The target is a DUF7344 domain-containing protein from Halorussus.

Target sequence: MSNGSDRTERELRALASRERRAVLEHFVATETAVADIEVLCCKVASARADGGGESPSTDPARVELHHVHLPTLADCDLVEYDSRSGTVRYKADEAVEELLAALATFEAER

Starting nanobody (VHH), numbered sequentially like the target: QVQLVETGGGLVQPGGSLRLSCTASGFTGSIGLFTWYRQAPGKQRELVAVIITGLDLTNYTDSVRGRFTISRDNTKNMVYLQMNSLKPEDTAVYYCNVNLTSSWGQGTQVTVSS

Computed backbone of the complex, before any changes:
Amino acid sequence: MSNGSDRTERELRALASRERRAVLEHFVATETAVADIEVLCCKVASARADGGGESPSTDPARVELHHVHLPTLADCDLVEYDSRSGTVRYKADEAVEELLAALATFEAER
Amino acid sequence: QVQLVETGGGLVQPGGSLRLSCTASGFTGSIGLFTWYRQAPGKQRELVAVIITGLDLTNYTDSVRGRFTISRDNTKNMVYLQMNSLKPEDTAVYYCNVNLTSSWGQGTQVTVSS
Repeated sequence: MSNGSDRTERELRALASRERRAVLEHFVATETAVADIEVLCCKVASARADGGGESPSTDPARVELHHVHLPTLADCDLVEYDSRSGTVRYKADEAVEELLAALATFEAER
Repeated sequence: QVQLVETGGGLVQPGGSLRLSCTASGFTGSIGLFTWYRQAPGKQRELVAVIITGLDLTNYTDSVRGRFTISRDNTKNMVYLQMNSLKPEDTAVYYCNVNLTSSWGQGTQVTVSS
């Protein structure tokens, strides 16, 4: 069993979530390596609301970001959370960015 | 190592249908990103449809939405592209790919002409 195959499967599972894609897309679109966790909470809240027109709620998004999304992305070595500064560092990965680009069509379709 | 073979292309009239098949020999993952691309003469290869197998997630480029359906037969390790309401602008060589590998099959020609 190849470690490369297991890594790709784990990455696809991580990227299957609209919320996690929104977090990574923020870093790619702004070309930044570091973001305040509150900015990412807003991205998650917007992705959860699915563009439904009402203001996104950050309370559920914050819970999901801290307990689901950041751990999942960190497990793939894509982010690191610094609790002292309240910031998240994106660890750029060319293969993951290619996967992210291919999956971007999901945002248009639902 | 994965080998990709596309089949099912042909010549059809506008409004017709074709079903393309993609065989990914050597693919063993329980989850995979399968994509269909197409390349028309003088144009760059463009994304048509994607499926993440095992998670039931599919999507399509705008020009084929509502006309094409991507699916997988888990028992045969095959991915399909059902193409309905075909138009002349769908004429291209169609390629499939798994997990964005650099290895490509020879593709299958689809020609829509009256």

All structures and binding effects described here are computed, and none is measured.

Would the binder bind better or worse after L33A in CDR1 and L100R in CDR3? The starting design, our first parent sequence, has no reliably modelled position on the target, so neither leucine has known contacts. Worse, the prediction says. The variant's placement is also uncertain. Both substitutions remove a hydrophobic side chain, but their effects cannot be separated.

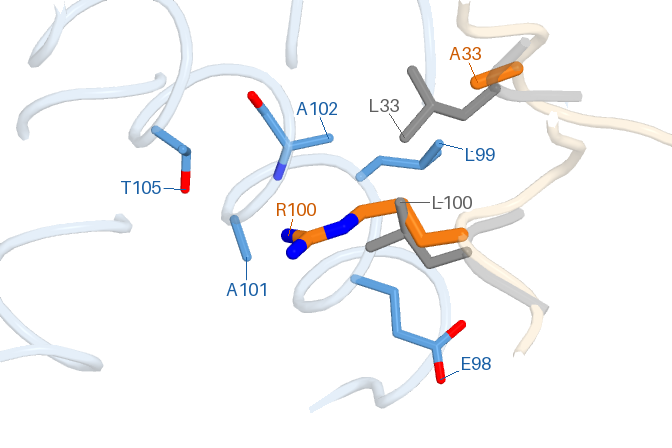
Binder L33A and L100R near target E98, L99 and A102, with the old binder laid onto the new pose; old side chains are gray, new ones orange and target residues blue. These views use one predicted model apiece and draw its polar contacts as dashes; some don't hold up in repeat predictions, and the text doesn't count them.

If a variant with N59K in CDR2 and N99S in CDR3 were made, would it lose grip on the target? Neither asparagine has an established partner. Yes, its grip is predicted to loosen. One side chain gains a positive charge and the other shrinks, but no dependable pose emerges to show which matters.

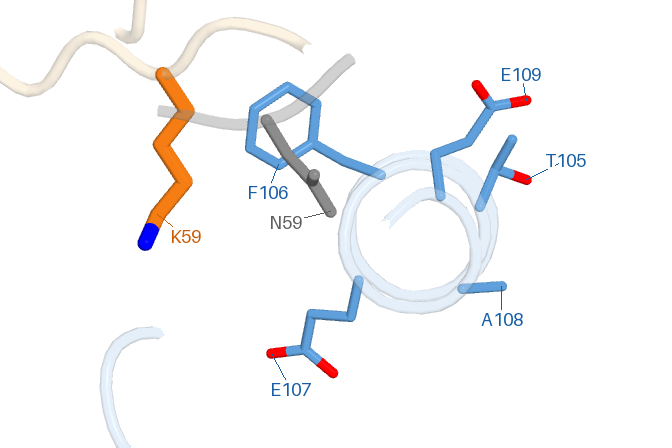
Binder N59K with target residues T105 to E109.

Do T58A in CDR2 and L100G in CDR3, both at positions with unknown contacts, cost us anything in binding? Yes, predicted binding is lost. The pair removes a hydroxyl and a whole leucine side chain, and the complex stays too uncertain to explain the loss.

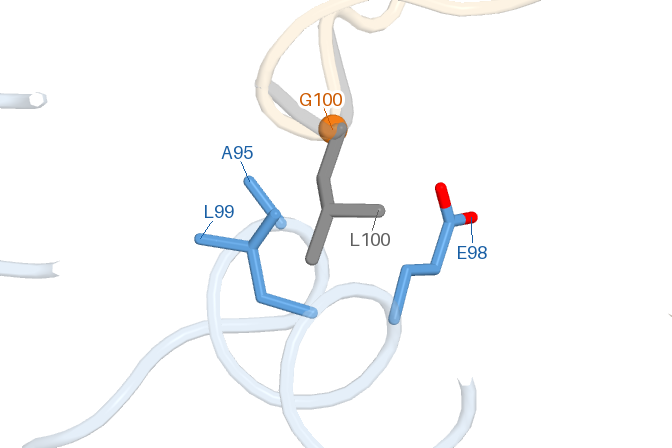
Binder L100G near target A95, E98 and L99, with the old binder laid onto the new pose.

Would L100M alone, replacing that same CDR3 leucine, leave the binder binding any differently from the parent sequence? Yes, more weakly in the model, again without a trustworthy pose. Methionine is hydrophobic but unbranched and more flexible, so shape may matter here.

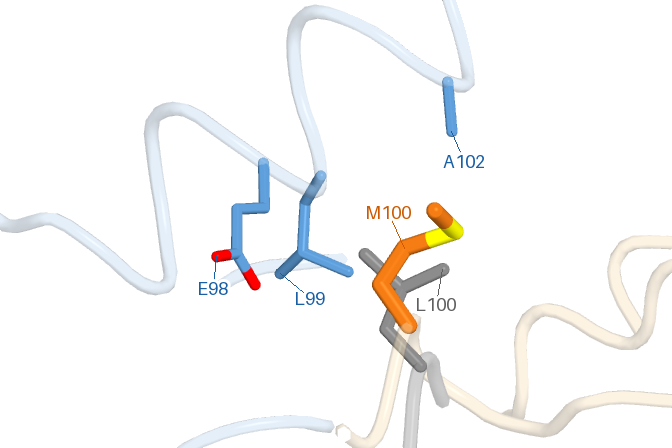
Binder L100M with target E98, L99 and A102.

Would the binder fare better or worse with L33P in CDR1 and N99S in CDR3, where the original contacts are still unknown? Worse, by prediction, and its placement remains unresolved. Proline could constrain the loop, but the serine may equally be responsible.

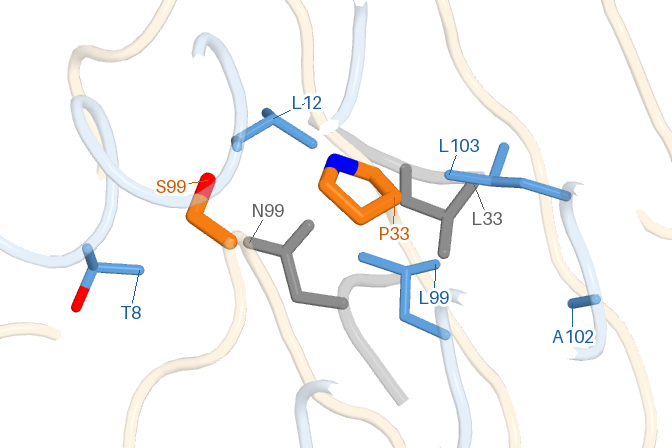
Binder L33P and N99S with target T8, L12, L99 and L103.

Would a variant with L33F in CDR1 and L57K in CDR2 lose grip? Neither leucine can be assigned a partner. Yes, its modelled grip loosens. Without a reliable pose, neither the larger ring nor the new charge can be singled out. The starting design remains the parent sequence.

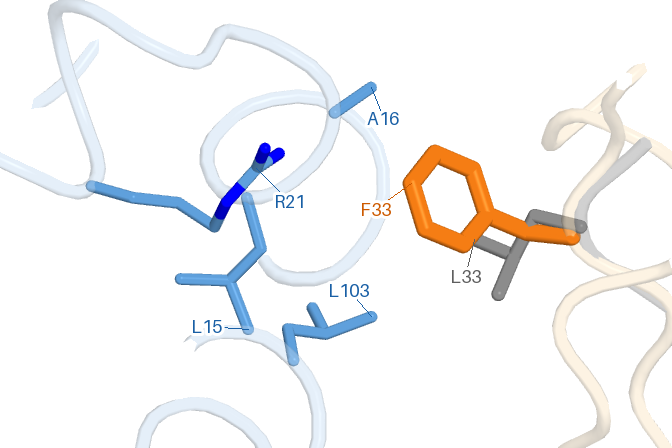
Binder L33F near target L15, A16, R21 and L103, with the old binder laid onto the new pose.

Does I52V, at a CDR2 isoleucine with no established contacts, cost us any binding? No, it gains predicted binding. The binder now takes a well-defined position, with its V52 against target L12. Valine is a carbon shorter than isoleucine and may let the loop settle more closely against this helix. I52V joins the parent sequence.

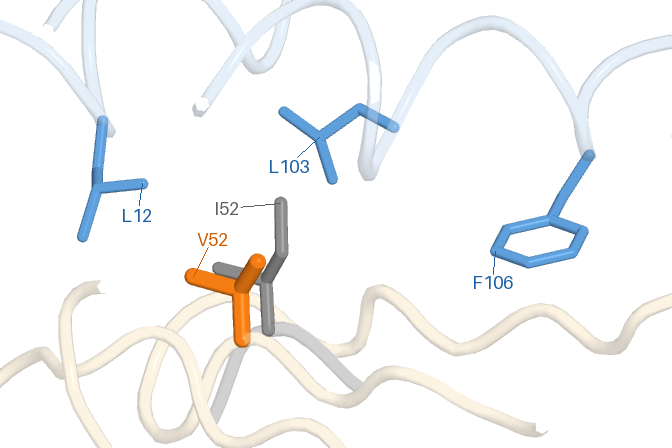
Binder I52V with target L12, L103 and F106.

Would L33Y with L100G change how the binder binds? In the parent sequence, binder L33 rests on target L12, while binder L100 lies against target E98 and L99. Yes, it is expected to bind far more weakly. The defined pose disappears. Tyrosine may crowd one contact while glycine empties the other, though the trial cannot divide the blame.

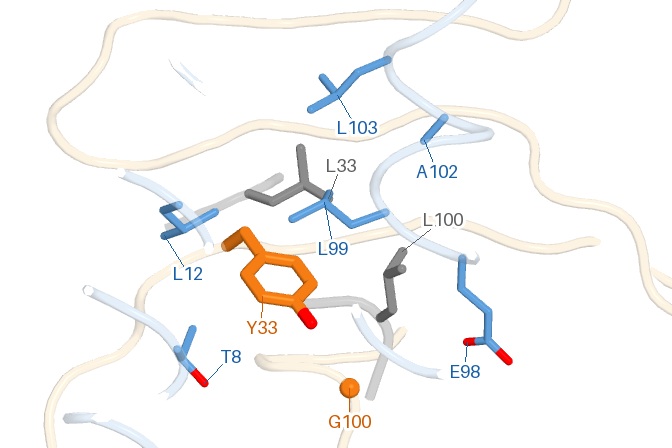
Binder L33Y and L100G with target L12, E98, L99 and L103.

Would binding be better or worse after L100I, which replaces the CDR3 leucine touching target E98 and L99? Neither, it is predicted to be similar. Isoleucine meets the same residues, probably because it offers the same hydrophobic bulk with different branching. The parent sequence is unchanged.

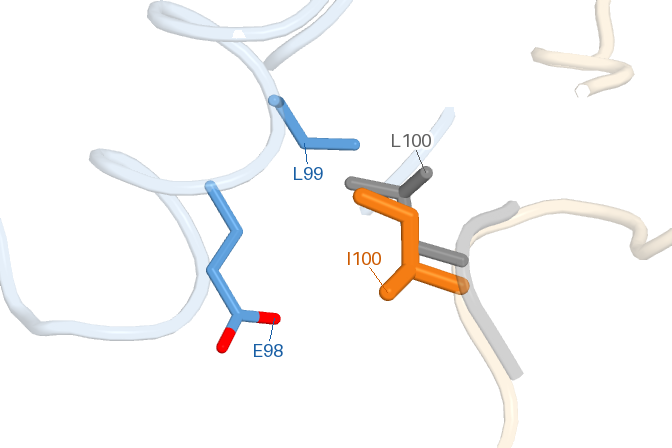
Binder L100I with target E98 and L99.

If V50Y in CDR2 were combined with L100I, would the binder lose grip? Its V50 touches target F106, and its L100 touches target E98 and L99. No, its predicted grip tightens greatly. Binder Y50 lies against target L103 and F106 and hydrogen-bonds to the backbone of L103, while binder I100 meets target E98 and A102. Binder L33, L47 and L55 gain contacts with target L103, T105 and R13 respectively, although binder R65 loses a salt bridge to target E109.

Since L100I alone made little difference, the tyrosine is the likely source of the gain. Its ring can cover hydrophobic surface while its hydroxyl reaches a polar backbone group. Both substitutions are carried forward.

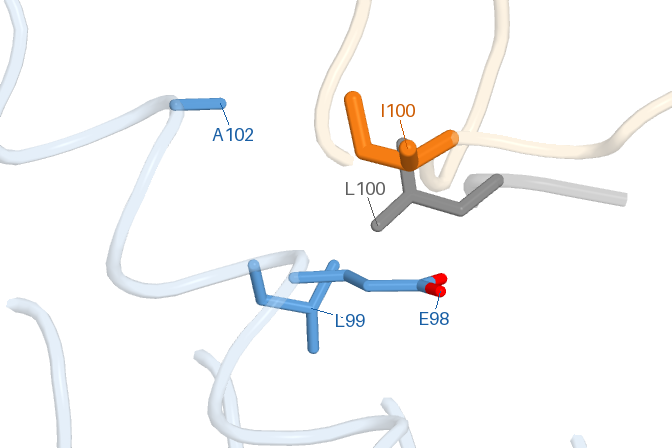
Binder L100I with target E98, L99 and A102.

Do S30A in CDR1 and L57F in CDR2 cost us anything? Binder S30 makes a backbone hydrogen bond to target E9, and binder L57 sits against target A16. Yes, a great deal of predicted binding is lost. A30 keeps the backbone bond, but F57 meets target R21 and L103 instead of A16. Binder L33 loses target L103, and binder L47 loses target A102. The bulky ring may displace its neighbors, though the alanine could also contribute.

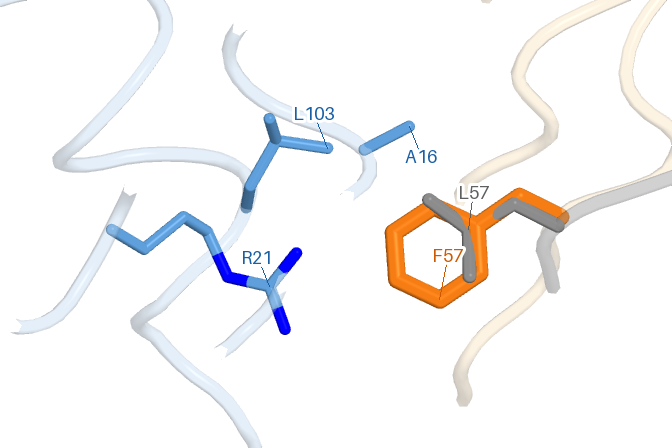
Binder L57F with target A16, R21 and L103.

Would L33V with I100G bind any differently from the parent sequence? Binder L33 now spans target L12, L99 and L103, and binder I100 touches target E98 and A102. Yes, far more weakly by computation, and the binder can no longer be placed reliably. Both substitutions shrink hydrophobic side chains, which probably leaves too little to hold the loops against the helices.

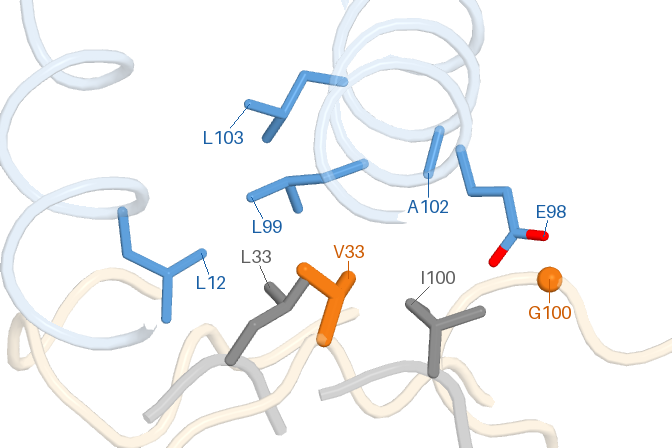
Binder L33V and I100G with target L12, E98, A102 and L103.

Would the binder bind better or worse after I31T? This CDR1 isoleucine nestles against target E9, L12 and R13. Much worse, the model suggests. Threonine keeps E9 and L12 but loses R13, and binder L47 and I100 both lose target A102. The smaller, more polar side chain seems to give up packing with nothing to replace it in this parent sequence.

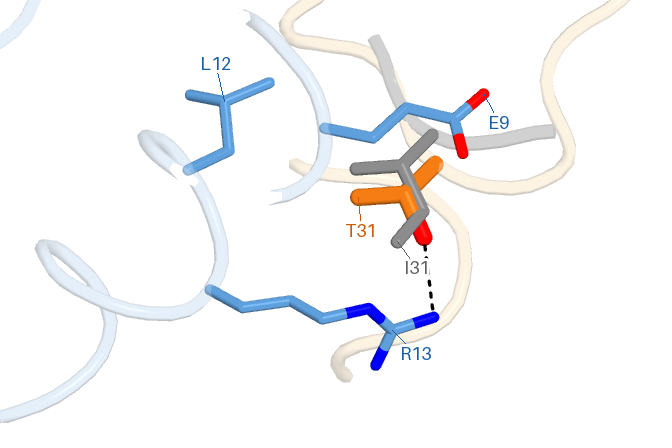
Binder I31T with target E9, L12 and R13.

Would a CDR1 variant with S30D and G32A lose grip? Binder S30 hydrogen-bonds through its backbone to target E9, and binder G32 only grazes target L12. No, its computed grip tightens. Both contacts persist, while binder L33 loses target L103 and binder I100 loses target A102, so the contacts do not explain the gain. Alanine might stiffen the loop, but neither substitution is tested alone. Both enter the parent sequence.

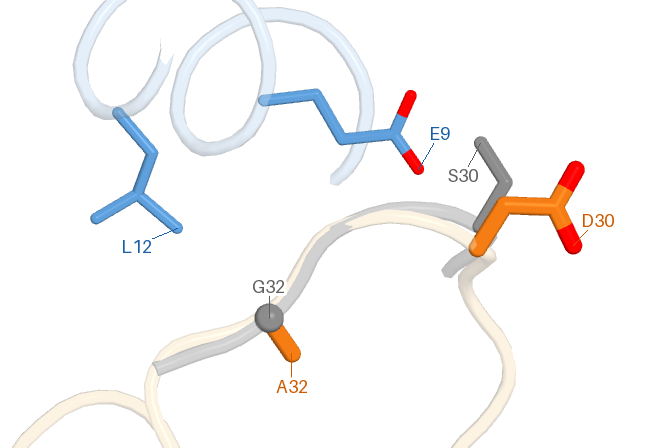
Binder S30D and G32A with target E9 and L12.

Does Y50P cost us anything? The binder's tyrosine covers target L103 and F106 and hydrogen-bonds to the L103 backbone. Yes, predicted binding falls sharply. Proline touches only F106. Binder L47 loses target T105 and binder L57 loses target A16, and a new hydrogen bond from binder N59 to the backbone of target F106 does not compensate. Proline lacks tyrosine's reach and hydroxyl, which probably explains the drop, and it may also distort the binder's backbone.

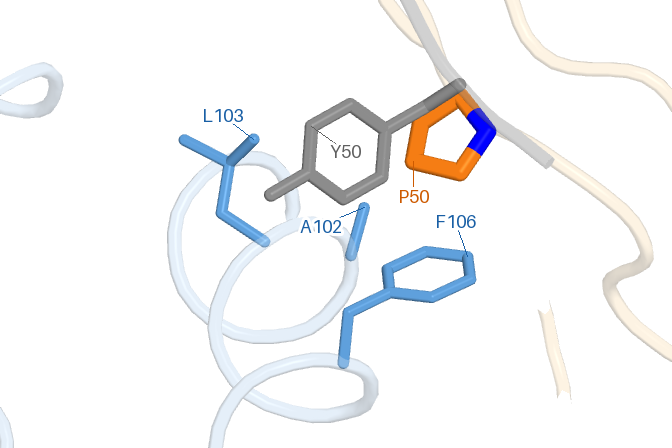
Binder Y50P with target A102, L103 and F106.

Would I31T make any difference now that the parent sequence carries D30 and A32? Binder I31 still touches target E9, L12 and R13. No, the binder is predicted to bind essentially no differently. This time threonine keeps E9 and L12 and also hydrogen-bonds to R13, which may repay the lost packing. The effect of a substitution can thus depend on its neighbors. I31 stays.

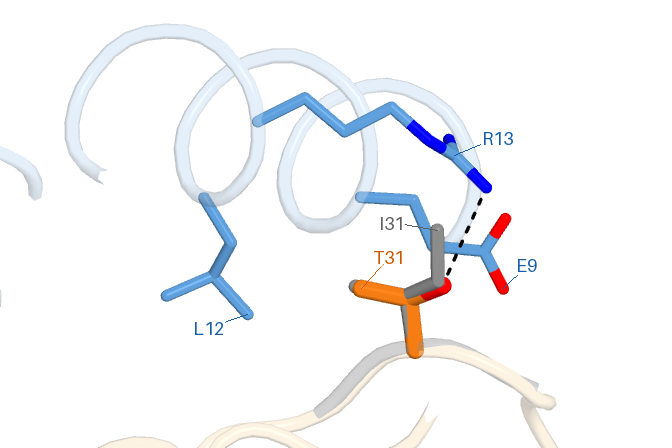
Binder I31T with target E9, L12 and R13.

Would binding be better or worse after T28N, at a CDR1 threonine that just brushes target S5? Neither, it is expected to be similar. Asparagine makes the same slight contact, suggesting that the position is too peripheral for this polar exchange to matter. T28 stays.

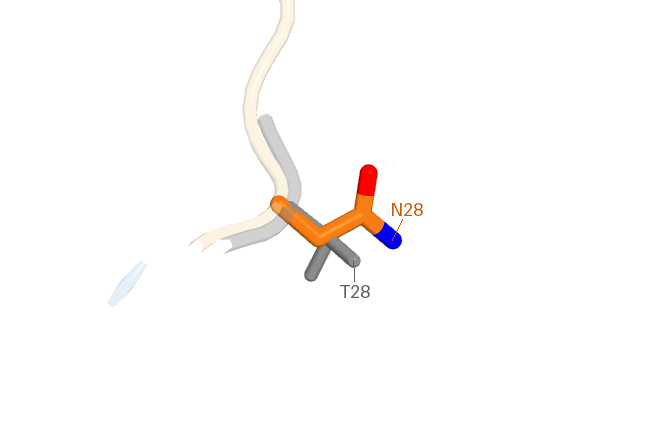
Binder T28N, with no target residue close enough to be drawn.

If the I100K variant were made, would it lose grip? The CDR3 isoleucine lies against target E98 and L99. Yes, its predicted grip loosens. Lysine keeps both contacts and adds a salt bridge to E98, yet that is not enough. A flexible, charged side chain pays to shed water and may fit this surface less well than a branched hydrophobic one.

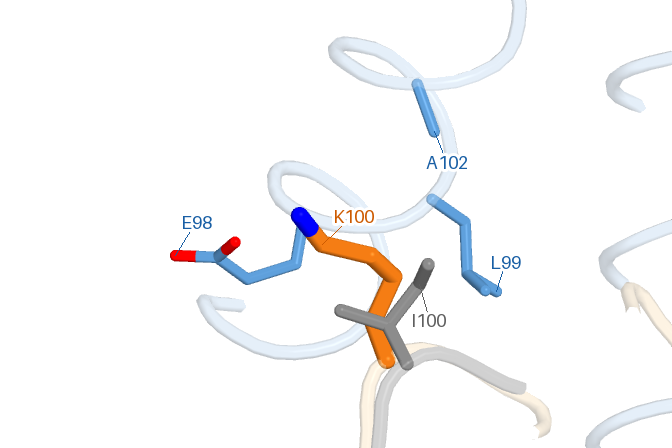
Binder I100K with target E98, L99 and A102.

Does L33Y by itself cost us any binding? The CDR1 leucine rests on target L12. Yes, the predicted loss is large. The binder adopts a different pose, in which its Y33 touches target L12, A16 and L103 and hydrogen-bonds to the backbones of L12 and A16. The ring probably does not fit the original arrangement, and its new bonds do not make up for the shift.

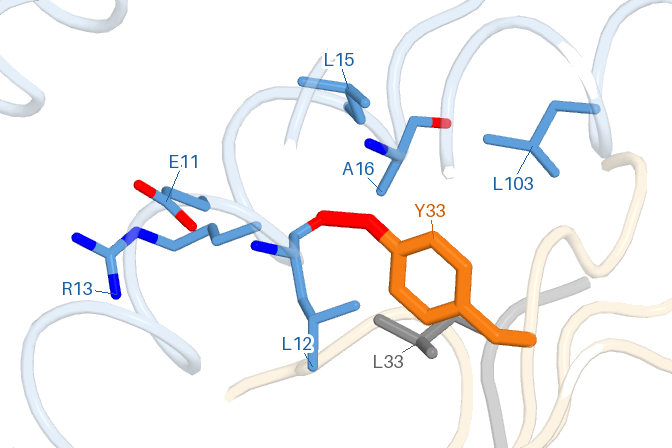
Binder L33Y near target L12, A16 and L103, with the old binder laid onto the new pose.

The best design overall carries S30D, G32A, V50Y, I52V and L100I. It is predicted to bind far better than the start, with a confidently modelled interface.

Final sequence: QVQLVETGGGLVQPGGSLRLSCTASGFTGDIALFTWYRQAPGKQRELVAYIVTGLDLTNYTDSVRGRFTISRDNTKNMVYLQMNSLKPEDTAVYYCNVNITSSWGQGTQVTVSS

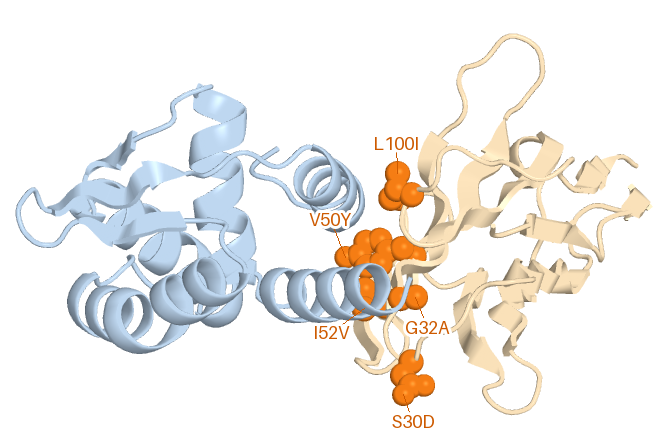
The whole final complex, with the target pale blue, the binder pale orange and the side chains that differ from the start shown as orange spheres.

The predictions favor a largely hydrophobic binder surface covering two helical stretches of the target, T8 to A16 and E98 to T105, along with the adjoining F106. On the first stretch, binder I31, L33 and V52 gather around target L12, while binder L55 and L57 cover target R13 and A16. Valine is favored over isoleucine at binder position 52, and leucine over tyrosine at 33. Binder D30 and A32 are favored as a pair, and beside them threonine can stand in for I31.

On the second stretch, the predictions favor tyrosine at binder position 50, covering target L103 and F106 and bonding to the L103 backbone, with binder L47, N59 and T61 also touching F106. Binder position 100 does best with leucine or isoleucine against target E98 and L99. The changes to avoid are proline at binder position 50, tyrosine at 33 and lysine at 100. Shrinking 33 or 100 and enlarging 57 also look risky, though these are tested only in combinations. An extra hydrogen bond or salt bridge is not favored when it comes at the expense of the hydrophobic fit.